Engineer: The target is P2 phage tail completion protein R (GpR) from Zymomonas mobilis.

Target sequence: MKKSDLLKNLLLQKFAYLQQSPEKLDLIVTGGTVRQIDDNNTNFVISYSVLIAIDDYSTHISLDDLFLLLNDFVHEQQHDLLHEKNNEPYQFEINQLDDDRALMMVRIDLSEIVLVTNDENGNRVAEHQLETSGVIQSETDYISKLIDITGDGGPFQGSINKWHFRA

Starting minibinder: SREERYREIADRILDYFERNRPDLADLFRELYGRPVETPLDLAKARQIAKMLVRRAGAKPDDELQAIFEEAYEAIQ

Backbone model:
């Protein structure tokens, strides 16, 4: 999954401990769903749950730095989670082995758009999308702005390679 | 059922520890004492078990590795 791969790379870039000991970090997809975007193409959305496990975190990783990284990721990639009930985009728990050693686990729900195109040989290719910085912060915000431009309130009519998001 | 499958895999982790590493079995029960009903529950149990093996200075043998692989496939 493209967003979970990005999140893994961001964690490795931020925390030297994880870069030096990559076996201490696991990201695990724990299930998901697929929905079609519209009936004019085969594009779809994958929604999936991720468990982030960081072994031996307590003396190597600041929780404030971890939560700031996760908050930035949600703001940039899963802005829709900020509009959910109670505004709780992820949950964490700690399993303490002793005073110095603990396992951090974070659950975060992600979703990504998959655009289906044809390559040069006519084969179908699935292209997973990241959220891009821009004017639009969500699929709903994109549709709302399109409605304002057209003035007719038409249904969502397209697939795009990228969603344009404000900030 | 899928819920029963998740419980069965988690029970096999505990049974493995009880047979081969009773010290880790006690810690595993202490750290993960909730029912295993969902893929997320099984994923957490698997990660706790992996941590315990690593802390003991060990690597999973073929039996435990097979249980971890079956858990991983069931979680997906």
């Amino acid at each position: 999954m493209k967003k979970s791969d990005l999140l893994k790379n961001l964690l490795l870039q931020k925390f030297a401990y994880l870069q030096q000991s990559p076996e201490k970090l696991d990201l695990i997809v724990t299930g998901g769903t697929v929905r079609q975007i519209d009936d004019n193409n085969t594009n779809f959305v994958i929604s999936y749950s991720v468990l982030i496990a960081i072994d031996d975190y307590s003396t190597h990783i600041s929780l404030d730095d971890l939560f700031l990284l996760l908050n930035d990721f949600v703001h940039e990639q899963q802005h829709d989670l900020l509009h959910e009930k109670n505004n709780e985009p992820y949950q964490f728990e700690i399993n303490q082995l002793d005073d110095d050693r603990a396992l951090m686990m974070v659950r975060i729900d992600l979703s990504e758009i998959v655009l289906v195109t044809n390559d040069e040989n006519g084969n179908r290719v699935a292209e997973h999308q990241l959220e891009t910085s821009g004017v639009i912060q969500s699929e709903t915000d994109y549709i709302s702005k399109l409605i304002d431009i057209t003035g007719d309130g038409g249904p969502f009519q397209g697939s795009i390679n990228k969603w344009h998001f404000r900030a | 059922s899928r819920e029963e499958r998740y419980r069965e895999i988690a029970d096999r982790i505990l049974d493995y520890f009880e047979r081969n590493r009773p010290d880790l079995a006690d810690l595993f029960r202490e750290l993960y004492g909730r029912p295993v009903e969902t893929p997320l529950d099984l994923a957490k149990a698997r990660q706790i078990a992996k941590m315990l093996v690593r802390r003991a200075g060990a690597k999973p043998d073929d039996e435990l590795q097979a249980i971890f692989e079956e858990a991983y496939e069931a979680i997906q």

Analyst: All structures and binding changes here are a model's predictions, not measurements.

Engineer: What does p.Leu40Trp + p.Gln47Glu + p.Glu69Asp do to the binder?

Analyst: It is predicted to be neutral, so the starting design remains the reference, our best so far. On binder helix 3, Trp40 adds contact with target Val106, but Glu47 trades a hydrogen bond to target Asp26 for a like-charge pairing. These may cancel. Position 69 has no steady contact either way.

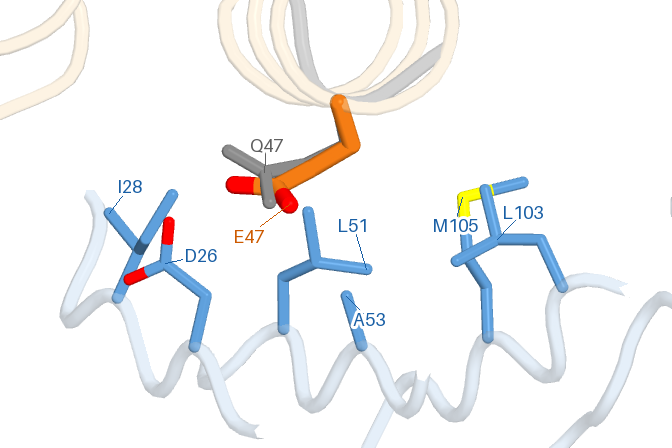
The p.Gln47Glu swap near target Asp26 and Ala53, with the old side chain gray, the new orange and target residues blue. Throughout, dashed lines are the polar contacts of just the one model drawn; the text counts only contacts that most of the models share.

Engineer: What about p.Pro39Ala + p.Ala43Phe + p.Ile48Thr?

Analyst: Computed binding goes up, and this variant becomes the reference. Binder Ala43 only grazed the target, whereas Phe43 lies against its Ile28, Leu51, Ile52, Ala53 and Met105, a hydrophobic strand surface that should suit an aromatic ring. Binder Thr48 replaces packing with a hydrogen bond to target Asn95, and position 39 stays peripheral. No swap can take sole credit.

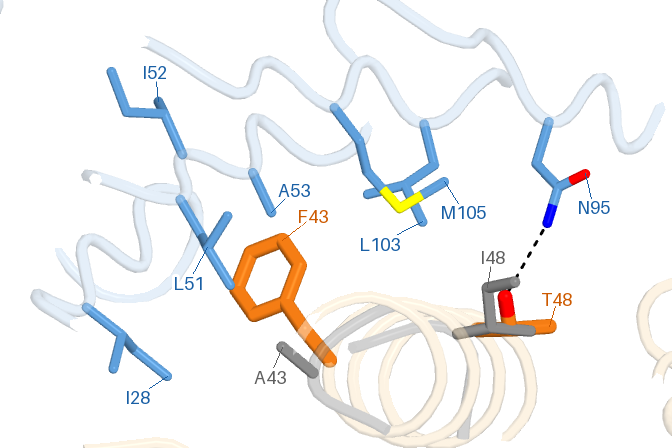
The p.Ala43Phe + p.Ile48Thr swaps near target Ile28, Leu51 and Asn95.

Engineer: And p.Leu40Trp + p.Tyr72Arg on that reference?

Analyst: Computed binding rises sharply, and both swaps carry forward. Binder Leu40 packed only against target Leu51, while the broader tryptophan also covers Met105, Val106 and Arg107. On binder helix 4, Arg72 touches target Ile28 as tyrosine did. The contacts point toward Trp40, though its effect is not isolated.

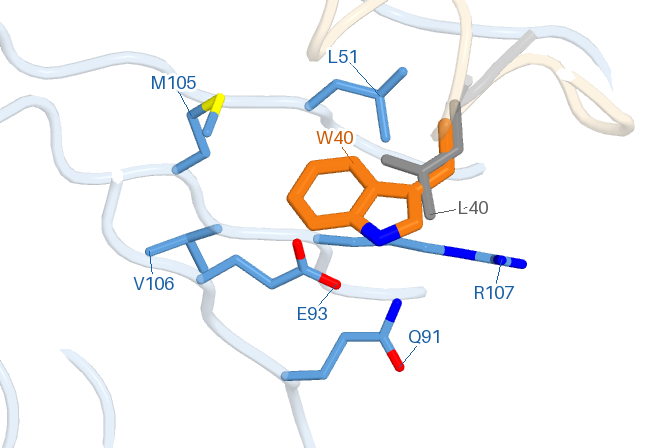
The p.Leu40Trp swap beside target Leu51, Met105, Val106 and Arg107.

Engineer: How does p.Leu31Phe + p.Ala39Trp fare?

Analyst: It is predicted to be strongly deleterious and is dropped. Both binder positions were marginal. Now Phe31, on helix 2, meets target Asn95, Gln96 and Leu97, and Trp39 meets target Thr30, Leu51 and Arg107. The added contacts don't explain the decline.

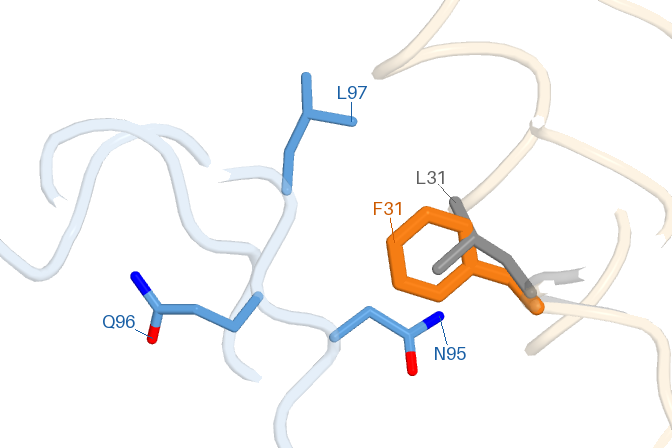
The p.Leu31Phe swap near target Asn95, Gln96 and Leu97.

Engineer: What happens with p.Arg34Lys + p.Phe43Ser?

Analyst: Computed binding falls steeply, so the reference stands. Small, polar Ser43 hardly reaches the target patch that phenylalanine covered. In a binder loop, Lys34 loses arginine's salt bridge to target Glu93 despite keeping the charge, perhaps because it is shorter.

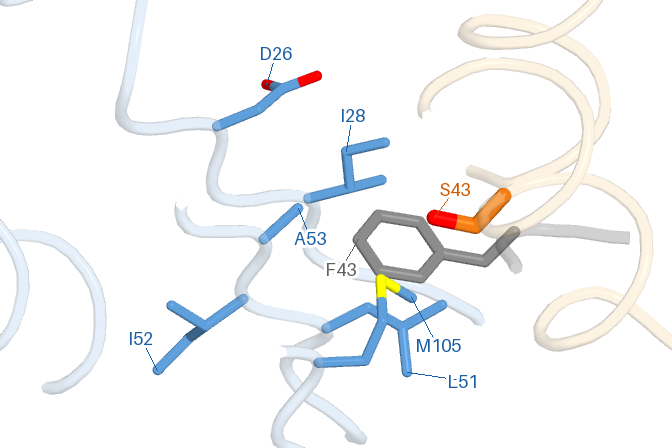
The p.Phe43Ser swap facing target Ile28, Leu51 and Met105.

Engineer: And p.Phe43His + p.Arg54Met + p.Arg55Gln?

Analyst: The prediction is strongly deleterious, with no reliable placement of the binder, so the reference stays. The swaps put a more polar ring at binder position 43 and remove the helix 3 arginines that paired with target Asp55 and Asp98. Either change could matter.

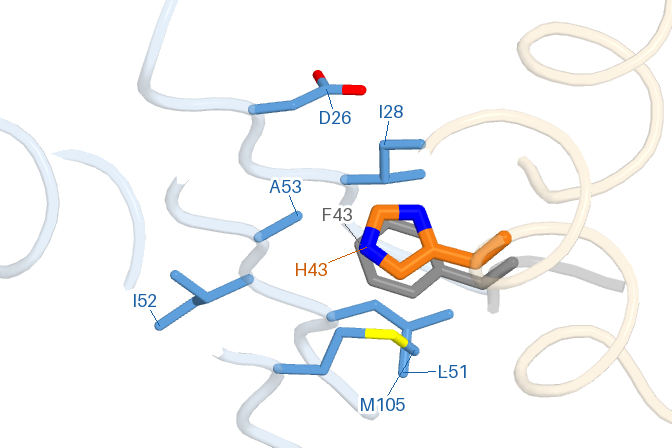
The p.Phe43His swap near target Ile28, Leu51 and Ala53.

Engineer: What of p.Arg34Glu + p.Trp40Tyr + p.Lys44Glu?

Analyst: Computed binding drops a long way, and nothing is kept. Both binder salt bridges to target Glu93 vanish, and Glu44 sets a negative charge beside it, which is probably repulsive. The smaller Tyr40 also loses target Met105 and Val106.

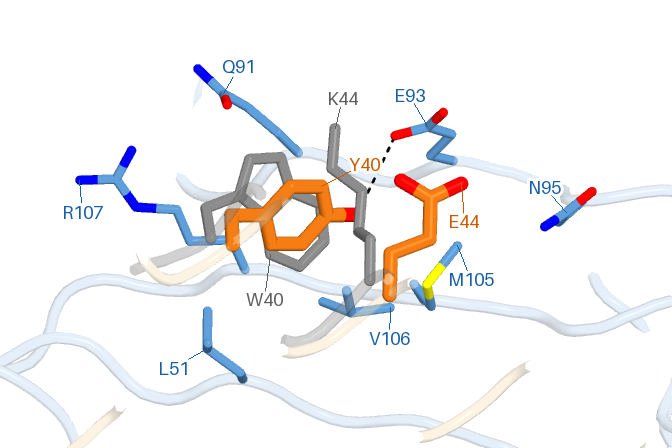
The p.Trp40Tyr + p.Lys44Glu swaps around target Glu93, Met105 and Val106.

Engineer: How about p.Ala39Ser + p.Gln47Leu + p.Ile75Asn?

Analyst: This variant is predicted to be highly deleterious and is set aside. Binder Ser39 gains a hydrogen bond to target Thr30, and Asn75, on helix 4, retains isoleucine's contacts with target Ile28 and Thr30. But Leu47 cannot hydrogen-bond to target Asp26. Binder Lys50 also loses its salt bridge there, and Arg54 its bond to the backbone of target Glu23, suggesting a wider disturbance.

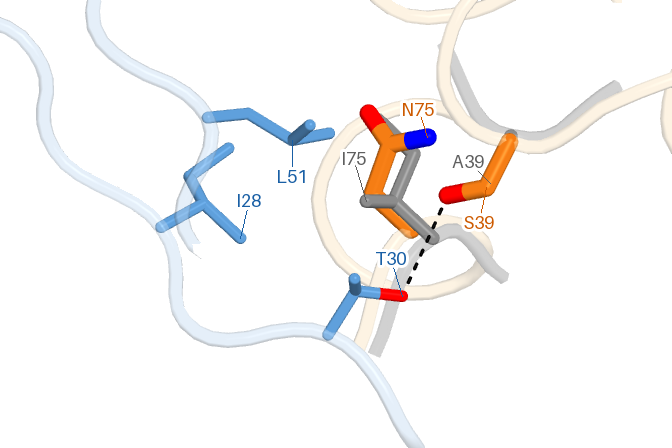
The p.Ile75Asn + p.Ala39Ser swaps near target Ile28 and Thr30.

Engineer: And p.Gln47Met + p.Thr48Tyr + p.Ile75Leu?

Analyst: Computed binding goes far down, leaving the reference in place. Binder Met47 reaches target Met105 but gives up Asp26, and the same Lys50 and Arg54 bonds disappear. Binder Tyr48 moves its hydrogen bond from target Asn95 to Glu93 and packs more widely, while Leu75 keeps the old contacts. The extra packing may not repay the polar losses.

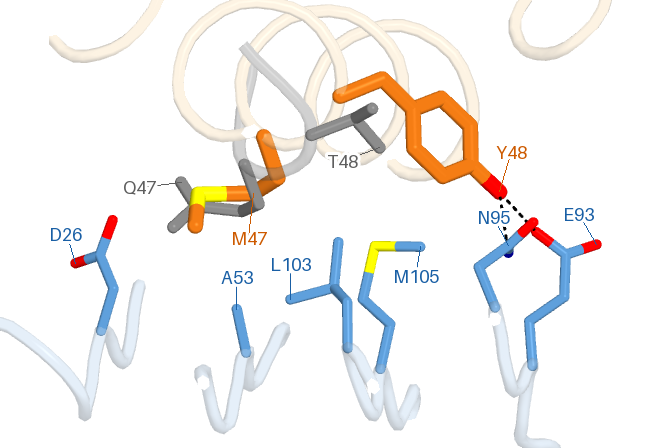
The p.Gln47Met + p.Thr48Tyr swaps near target Asp26, Glu93 and Asn95.

Engineer: What does p.Trp40Phe + p.Phe43Arg + p.Ile75Asn give?

Analyst: A large fall in computed binding and no trustworthy complex, so it is discarded. Shrinking binder Trp40 while putting a charge at position 43 plausibly spoils the packing around target Leu51. The part played by Asn75 is unclear.

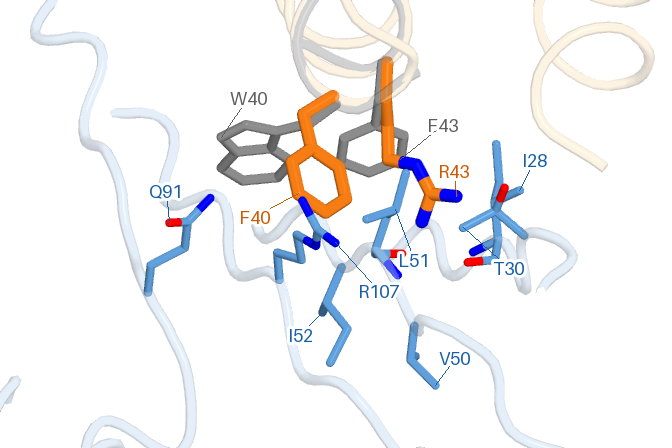
The p.Trp40Phe + p.Phe43Arg swaps near target Ile28, Leu51 and Arg107, with the variant overlaid on the reference pose.

Engineer: What about p.Arg34Trp + p.Lys44Pro?

Analyst: The pair is predicted to be very deleterious, and the reference holds. Binder Trp34 only brushes target Glu93, and Pro44 keeps just target Met105, so both salt bridges are gone. Proline may also distort helix 3, where Trp40 loses its contact with target Met105.

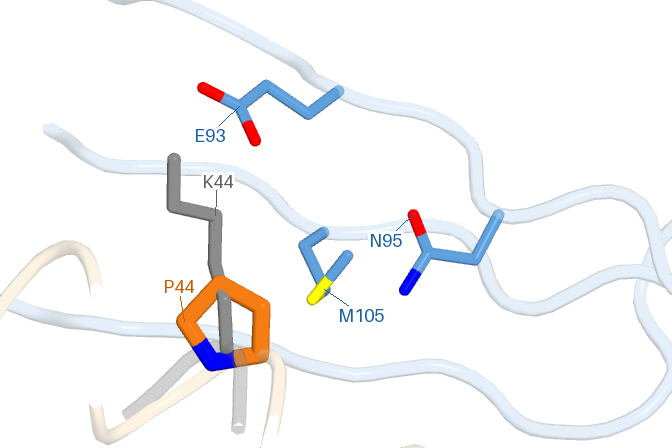
The p.Lys44Pro swap beside target Glu93 and Met105.

Engineer: And p.Arg34Gln + p.Phe43His + p.Ile75Val?

Analyst: Computed binding is much lower, so none carries forward. Binder His43 hydrogen-bonds to the backbone of target Ile52 but loses Ile28, Ala53 and Met105, probably a poor exchange on a hydrophobic surface. Uncharged Gln34 lets go of target Glu93, while Val75 preserves isoleucine's contacts.

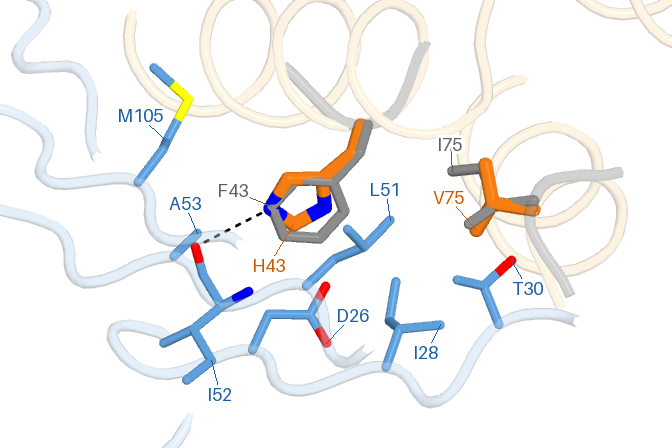
The p.Phe43His + p.Ile75Val swaps near target Ile28, Thr30 and Ile52.

Engineer: How does p.Phe43Tyr + p.Met51Lys come out?

Analyst: Strongly deleterious in the prediction, with the binder's position uncertain, so the reference is unchanged. Tyrosine adds a hydroxyl to the binder's packed ring, and lysine brings a charge where binder Met51 lay against target Asp55, Leu97 and Leu103. Burying either polar group could be costly.

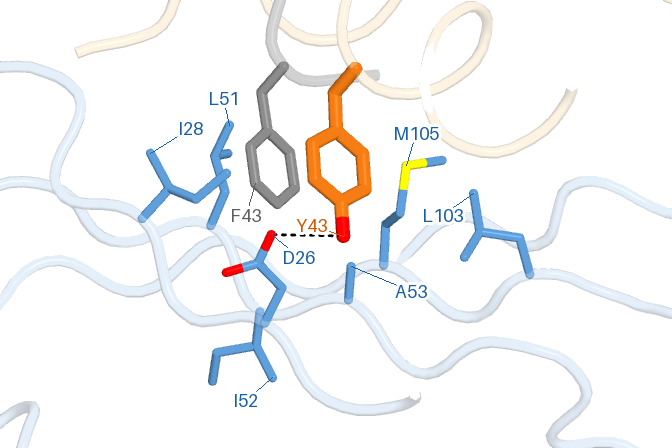
The p.Phe43Tyr swap near target Ile28, Ile52 and Ala53.

Engineer: What happens with p.Arg34Gln + p.Gln47Arg + p.Ile75Val?

Analyst: Computed binding goes down, and the variant is not kept. Binder Arg47 forms salt bridges with target Asp26 and Asp55, but Lys50 loses Asp26 and Arg54 loses the target's Glu23 backbone. Binder Gln34 again misses target Glu93, and Val75 keeps the existing contacts. The new bridges apparently fail to offset the losses.

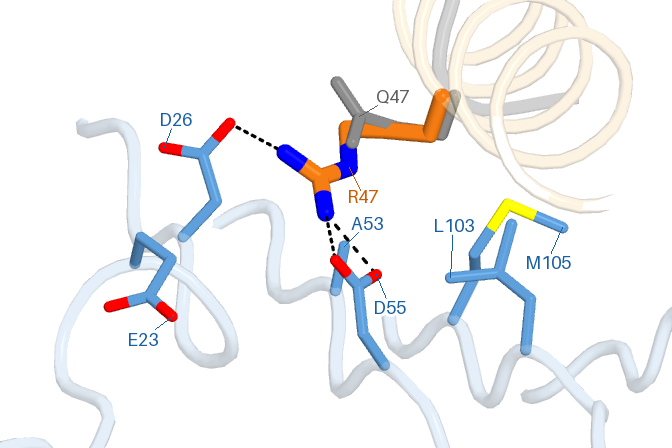
The p.Gln47Arg swap near target Asp26 and Asp55, with the reference binder overlaid on the new pose.

Engineer: And p.Phe43Ile + p.Thr48His + p.Arg72Leu?

Analyst: A steep decline in computed binding leaves the reference standing. Binder Ile43 packs only against target Leu51, suggesting that hydrophobicity without the ring's reach is insufficient. Binder His48 touches target Asn95 and Leu103 but lacks threonine's hydrogen bond. Leu72 still meets target Ile28, though nearby Ile75 loses its contacts.

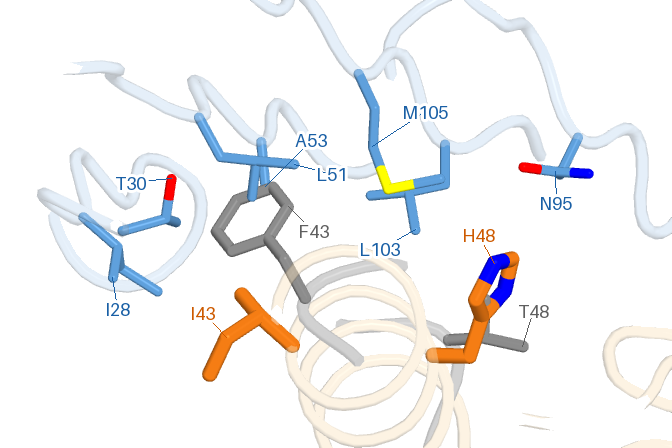
The p.Phe43Ile + p.Thr48His swaps near target Leu51, Asn95 and Leu103.

Engineer: What of p.Trp40Asp + p.Arg54Gln + p.Arg55His?

Analyst: It is predicted to be severely deleterious and is dropped, with no dependable binding arrangement. A small acid replaces the binder's broad ring over target Leu51, and the arginines that bridged to target Asp55 and Asp98 are removed. Their effects can't be separated.

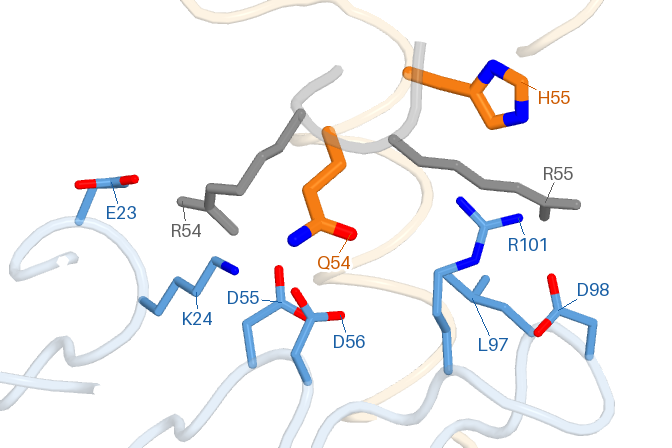
The p.Arg54Gln + p.Arg55His swaps near target Glu23, Asp55 and Asp98, with the variant overlaid on the reference pose.

Engineer: And p.Leu52Ile + p.Arg55Trp?

Analyst: The predicted effect is neutral, so the reference stays. Binder Trp55 still packs against target Leu97 and Arg101. It loses the salt bridge to target Asp98 but also the like-charge pairing with Arg101, which may balance out. Binder Ile52 gives up only a faint touch on target Leu97.

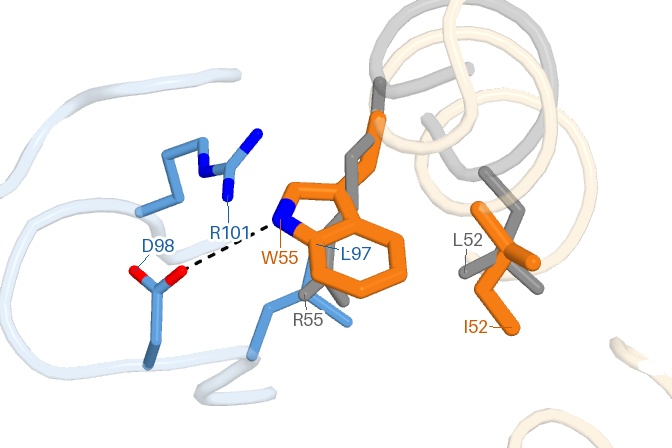
The p.Leu52Ile + p.Arg55Trp swaps near target Leu97, Asp98 and Arg101.

Engineer: Which design is best overall?

Analyst: The one carrying p.Pro39Ala + p.Leu40Trp + p.Ala43Phe + p.Ile48Thr + p.Tyr72Arg. Its computed binding is far above the starting design's, and its interface is confidently predicted.

Final sequence: SREERYREIADRILDYFERNRPDLADLFRELYGRPVETAWDLFKARQTAKMLVRRAGAKPDDELQAIFEEAREAIQ

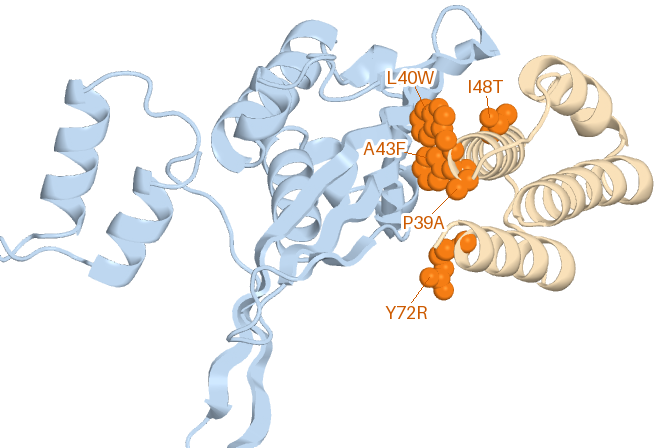
The whole final complex, with the target pale blue, the binder pale orange and the changed side chains as orange spheres.

Engineer: What does this target want from a binder?

Analyst: The predictions favor broad aromatic packing from helix 3, ringed by polar partners, though every variant combines swaps, so individual roles are inferred. Binder Trp40 and Phe43 cover the strand surface around target Leu51 and Met105, Met51 lies against target Leu97 and Leu103, and Arg72 and Ile75 rest on target Ile28.

Around that core, they favor positive charges facing the target's acids: binder Arg34 and Lys44 at Glu93, Lys50 at Asp26, and Arg54 at Asp55. Binder Gln47 and Thr48 supply hydrogen bonds to target Asp26 and Asn95, while position 55 appears to accept arginine or tryptophan.

They argue against smaller or more polar side chains at binder positions 40 and 43, acid or proline at 44, replacing Arg34, purely hydrophobic residues at 47, and added bulk at 31 and 39 together.